The target is a DUF6881 domain-containing protein from Pseudomonadota.

Target sequence: MNYIKVKWVHNFTDEPVWLYSELNDSREETRKVEIFPDGSYCYAYDEKSSGTTLLSITPLPTLEEIAEDPQFLPEEIQIGEFEEAWAKAVSG

Starting minibinder: QSLFELLAGSRSERQRRNAELIAELLEAAIEEGIISEADAREIASSLGKRKGKRFLSDARIVYLYLGRKYGEESRERAKRVLERLRRNQ

Predicted structure:
Amino acid sequence: MNYIKVKWVHNFTDEPVWLYSELNDSREETRKVEIFPDGSYCYAYDEKSSGTTLLSITPLPTLEEIAEDPQFLPEEIQIGEFEEAWAKAVSG
Amino acid sequence: QSLFELLAGSRSERQRRNAELIAELLEAAIEEGIISEADAREIASSLGKRKGKRFLSDARIVYLYLGRKYGEESRERAKRVLERLRRNQ
């Protein structure tokens, strides 16, 4: 599994500003956390989701490809950072 | 060709469940007058042909499309439709 987070720079009040993804070897999302401007956390995985958050139907592009659009600021993270975000999303 | 068939293509079993939900969202949005059938088929086809070039999830792409083409109210209505569909699962 690989773990990434992406900052999404925009002026919407109801679209996520941070998106966390757990990716398998084929870069398919297996878990996702979205953090919104109001500080709320939403999640998605195969069986459940919250709010307006859903997994991508297709594999994610590479970090380099994501960064081609300057509104997205991707970085690789470790499982511990992902699990912290996940725990907040599923407990809230 | 159904909206689900346009979205699902040759996706994995895990991904087909989300394709069903996106298809249901688009179908409900057509029924409520949020989007035309022609535009819904166009975006479903575009999403189904994607090869991992987009970072945003298919749902986010639909929301942004609606905001751009139909205005912010349509984007908000579509989000409420999705939340309703999830409560009915």

All structures and binding effects here are computed, not measured, and may be mistaken.

## Design 1

Binder R14 forms salt bridges with target E28 and D46, and binder S57 touches target S56. What does R14E+S57E do?

It is predicted to bind far worse, with no reliable placement on the target. Charge reversal beside acidic residues could cause repulsion, though S57E may also contribute.

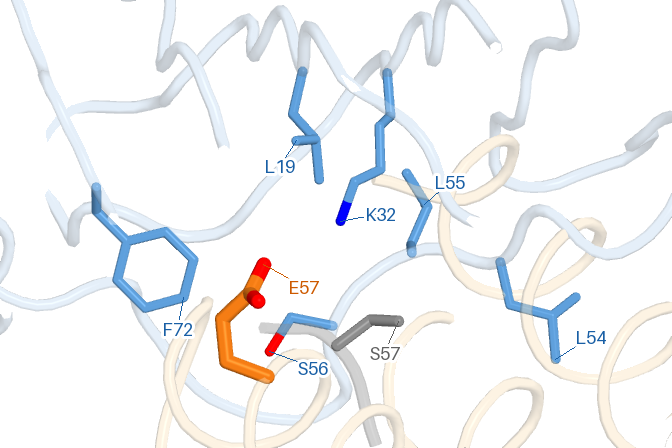
S57E on the parent's pose near target K32, L54 and S56, with the old side chain gray, the new one orange and target residues blue. Throughout, dashed lines are the polar contacts of just the one model drawn; only those that persist from model to model count as bonds in the text.

## Design 2

Binder N18 grazes target L55 and I57. Binder R60 pairs with target E15 and E34, hydrogen-bonds to T52, and rests against P16 and F36. How does N18Y+R60F fare?

It is far inferior by the score, and its docking is uncertain. Phenylalanine cannot replace arginine's polar bonds, a plausible but unisolated cause.

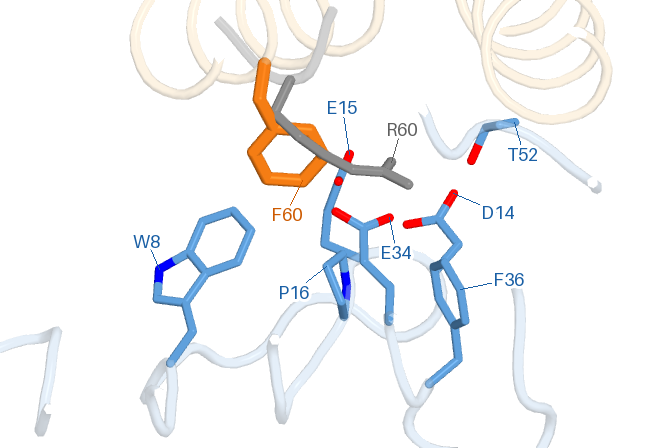
R60F on the parent's pose, among target E15, E34, F36 and T52.

## Design 3

Binder F55 nestles among target V6, L19, L60, I66 and F72, while binder Y63 hydrogen-bonds to target T52's backbone. What follows from F55I+Y63F?

The pair is predicted to bind better and becomes the parent sequence for further swaps. I55 retains target V6, L60 and F72, and F63 touches T52 without the hydrogen bond. Binder K53 gains target P59. A smaller side chain may seat the loop more comfortably, but neither swap can be credited alone.

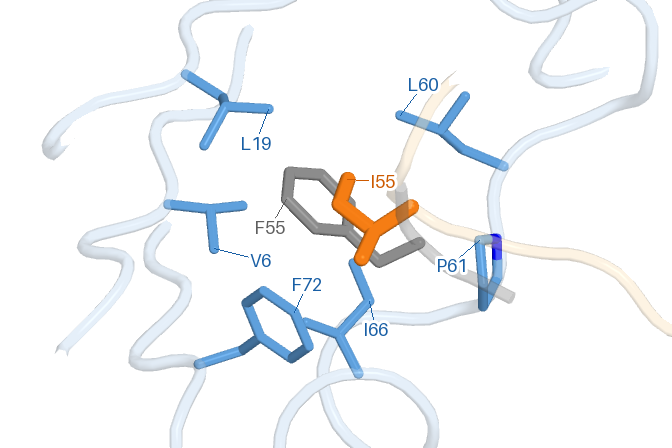
F55I with target V6, L19, L60, I66 and F72.

## Design 4

Binder K79 makes salt bridges with target D14 and E15, bonds to D14's backbone and touches T52. What about K79I?

This swap is computed to be favorable and is carried forward. I79 simply leans on target D14, while binder R86 gains a backbone hydrogen bond to target S49. Exposed salt bridges may be worth little here, though the contacts do not clearly explain the gain.

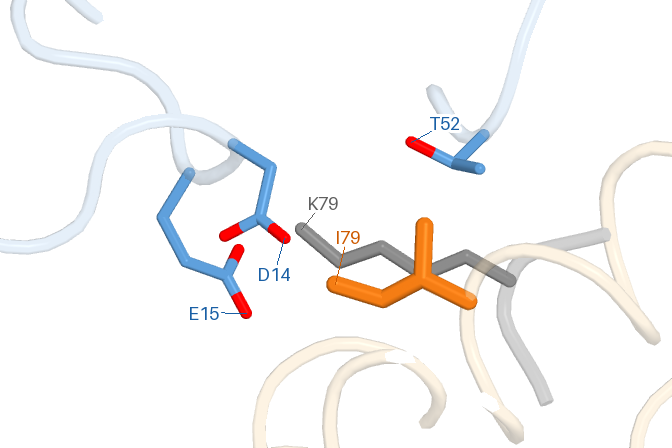
K79I beside target D14, E15 and T52.

## Design 5

Binder L82 touches target T52, and binder R86 hydrogen-bonds to target S49 and G51. Does L82F+R86K matter?

The prediction is about level, so the parent sequence stays. F82 also reaches target L54, and K86 bonds to S49, G51 and T53. Lysine seems able to fill arginine's hydrogen-bonding role.

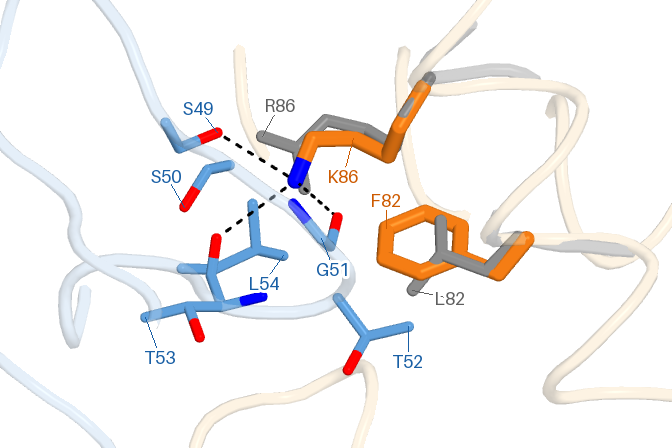
L82F+R86K along target S49 through L54.

## Design 6

Binder E13 has no lasting contact with the target. What does E13N change?

The score hardly moves, and the swap is not kept. N13 likewise finds no steady partner, which probably explains the indifference.

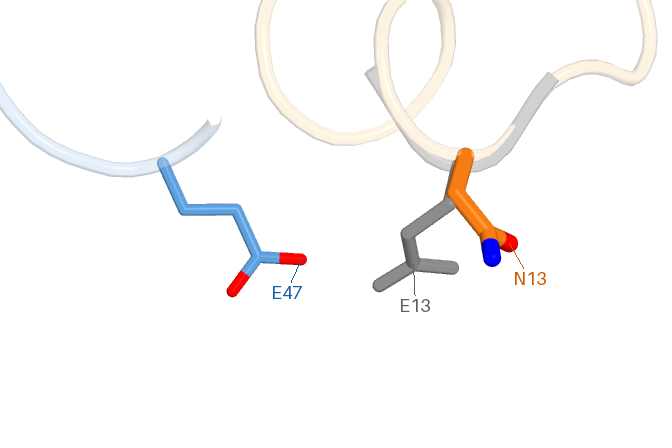
E13N with target E47.

## Design 7

Binder L56 lies against target W8 and F72, and binder E76 sits near the like-charged target D14. How does L56S+E76Y compare?

It comes out far behind in the prediction, without a dependable binding position. Losing leucine's cover over the aromatic rings may outweigh any relief from repulsion, or the tyrosine may itself fit poorly.

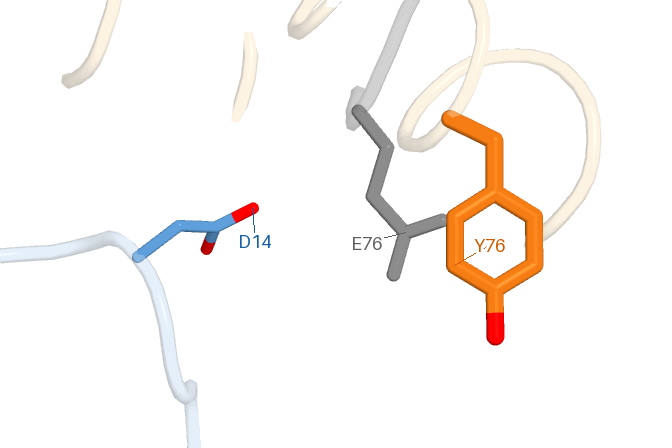
E76Y on the parent's pose near target D14.

## Design 8

Binder R75 rests on target F12 and forms salt bridges with D14 and E15. What happens with R75M?

Binding is predicted to be worse. M75 keeps target F12 but loses the salt bridges, suggesting that charge matters here as well as length.

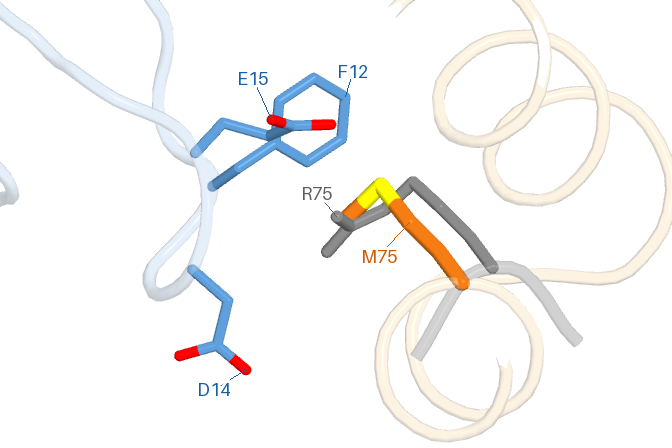
R75M with target F12, D14 and E15.

## Design 9

Binder R60 still engages target E15, E34 and T52, alongside P16 and F36. What is the effect of R60L alone?

It is computed to be strongly unfavorable, and no convincing complex emerges. As with phenylalanine, the likely problem is leaving the target's acidic groups without a positive partner.

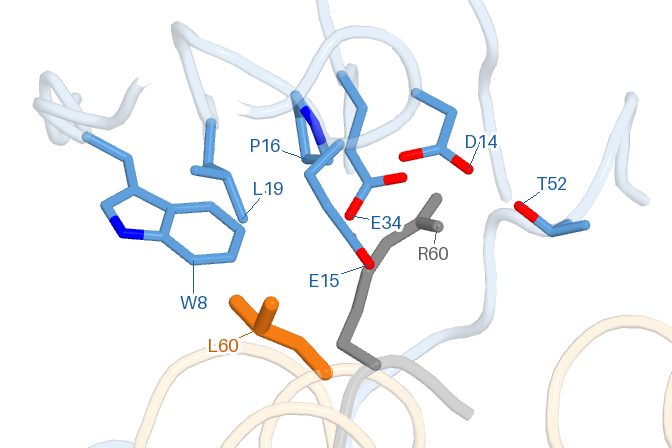
R60L with target E15, P16, E34 and T52.

## Design 10

Binder Q15 touches target I57 and bonds to its backbone, while binder I79 touches target D14. Where does Q15W+I79Y land?

The design is far inferior by the score. W15 contacts target I57 and T58 but loses the hydrogen bond. Y79 bonds to target D14 and T52, while binder E83 and R86 lose contacts. The large rings may disturb the fit despite their new interactions.

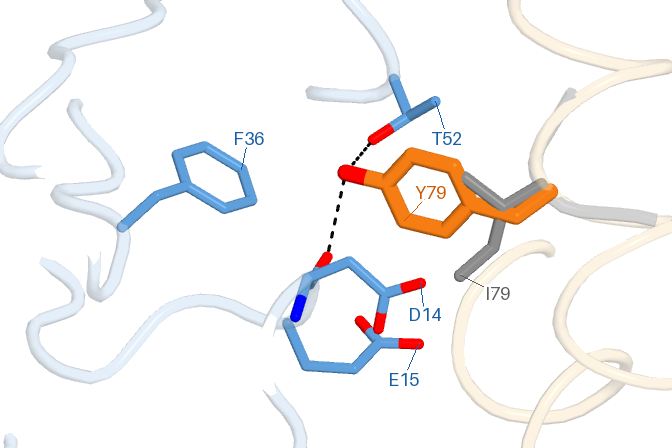
I79Y among target D14, E15, F36 and T52.

## Design 11

Binder R14 now bonds to target E29's backbone and touches I57. Binder I55 meets target V6, L60 and F72. What comes of R14K+I55L?

The pair is predicted to bind much worse, with its placement unresolved. Charge and hydrophobicity are preserved, so side-chain shape or hydrogen-bond geometry probably matters at one or both sites.

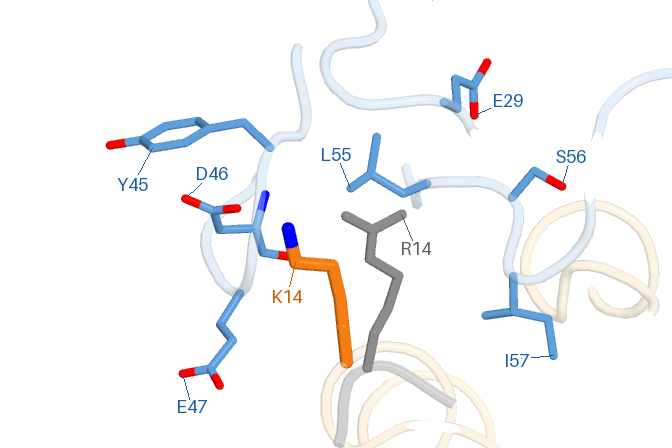
R14K on the parent's pose near target E29, D46 and I57.

## Design 12

Binder N18 touches target I57, and binder L21 touches target L54. How does N18R+L21F perform?

It comes out roughly even in the prediction and is set aside. F21 keeps target L54. R18 bonds to the backbones of target E29 and S56 and pairs with D46, but binder R14 gives up E29 and I57. The arginines may merely trade roles.

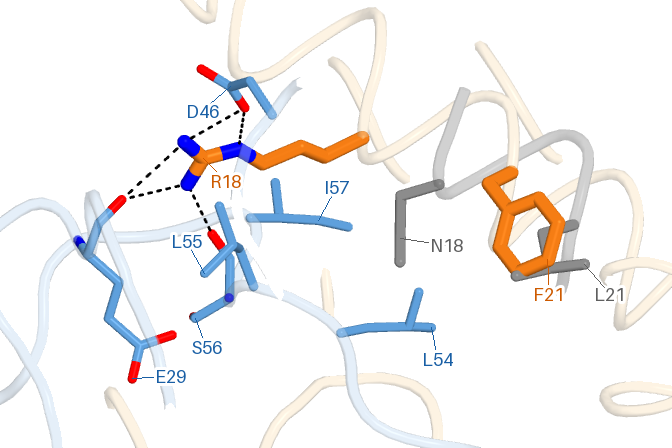
N18R+L21F near target E29, D46, L54, S56 and I57.

## Design 13

Binder R75 touches target F12 and pairs with D14 and E15, while binder R86 bonds to target S49 and G51. What does R75H+R86Y bring?

The combination is computed to be unfavorable. H75 keeps target F12 and hydrogen-bonds to E15 without salt bridges, and Y86 exchanges its hydrogen bonds for contact with L54. Either loss could be responsible; the first echoes R75M.

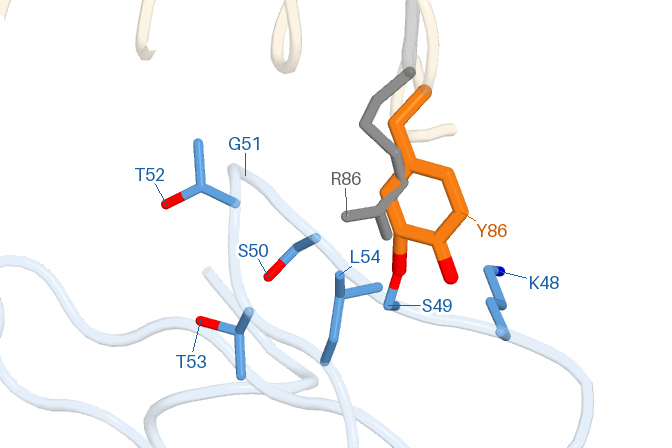
R86Y beside target S49, G51 and L54.

## Design 14

Binder R14 meets target E29 and I57, and binder I79 meets target D14. What results from R14A+I79R?

It falls far behind in the prediction. A14 holds no steady contact, although R79 forms a salt bridge with target D14. Removing R14 may be costly, and the earlier lysine suggests that positive charge at 79 offers little compensation.

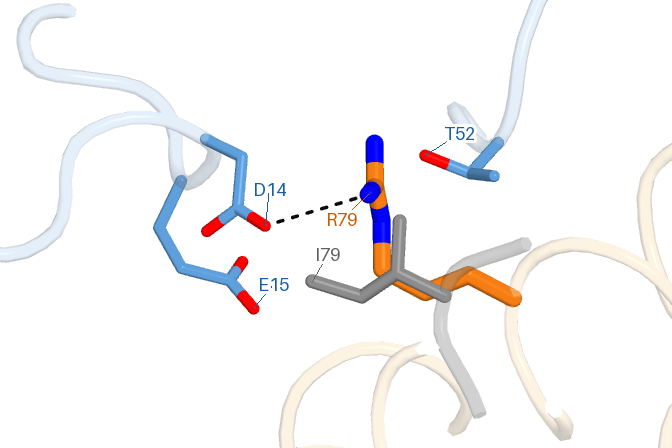
I79R with target D14, E15 and T52.

## Design 15

Binder I79 sits in a helix, against target D14. What does I79P do?

It is predicted to bind worse. P79 only brushes target D14 and T52. Proline lacks the backbone NH that a helix uses, so local distortion may compound the thinner contact.

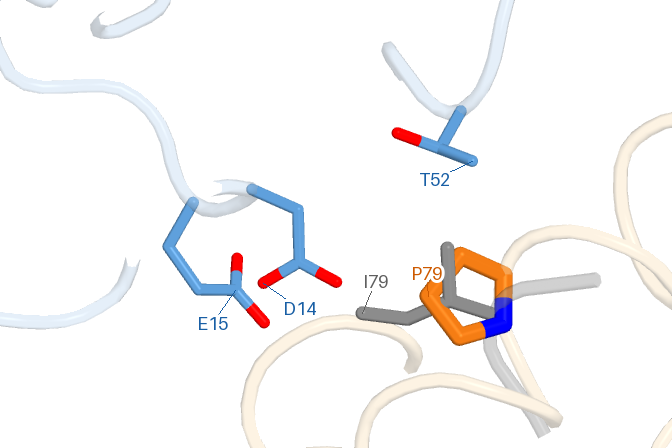
I79P near target D14, E15 and T52.

## Design 16

Binder R11 has no persistent target contact, and binder L21 rests on target L54. How does R11K+L21I turn out?

It is superior by the score and is kept. K11 stays unengaged, and I21 retains target L54. Binder R17 switches from target E47 to a salt bridge with D46, while binder Q15 loses its backbone bond. These shifts do not clearly explain the gain or assign it to either swap.

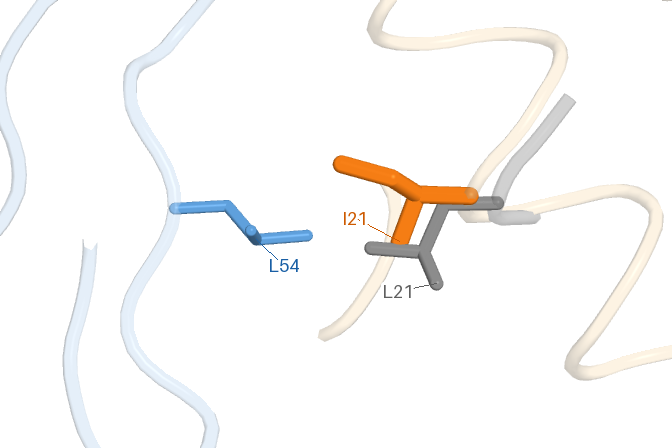
L21I against target L54.

## What the predictions favor

The best design carries R11K+L21I+F55I+Y63F+K79I and is predicted to bind far better than the start.

Final sequence: QSLFELLAGSKSERQRRNAEIIAELLEAAIEEGIISEADAREIASSLGKRKGKRILSDARIVFLYLGRKYGEESRERAIRVLERLRRNQ

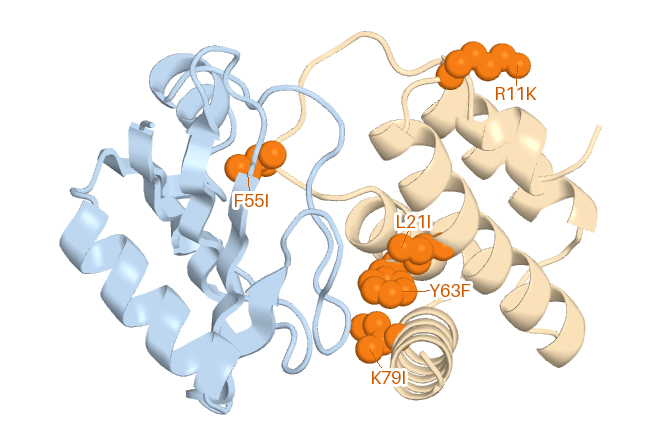
The final complex, with the target pale blue, the binder pale orange and changed side chains as orange spheres.

The predictions favor arginine at binder position 60, facing target E15 and E34, and at 75, facing F12, D14 and E15. R14 also looks worth keeping, though it was never swapped alone. Position 86 appears suited to arginine or lysine, bonding to target S49.

Hydrophobic contacts complete the modelled interface: binder I55 and L56 cover target W8, L60 and F72, and binder I21 meets target L54. At binder position 79, isoleucine is favored over lysine or proline.

The predictions argue against neutralizing R60 or R75 and, less certainly, against making binder L56 polar or placing large rings at 15 and 79 together. Added contacts alone do not ensure better predicted binding.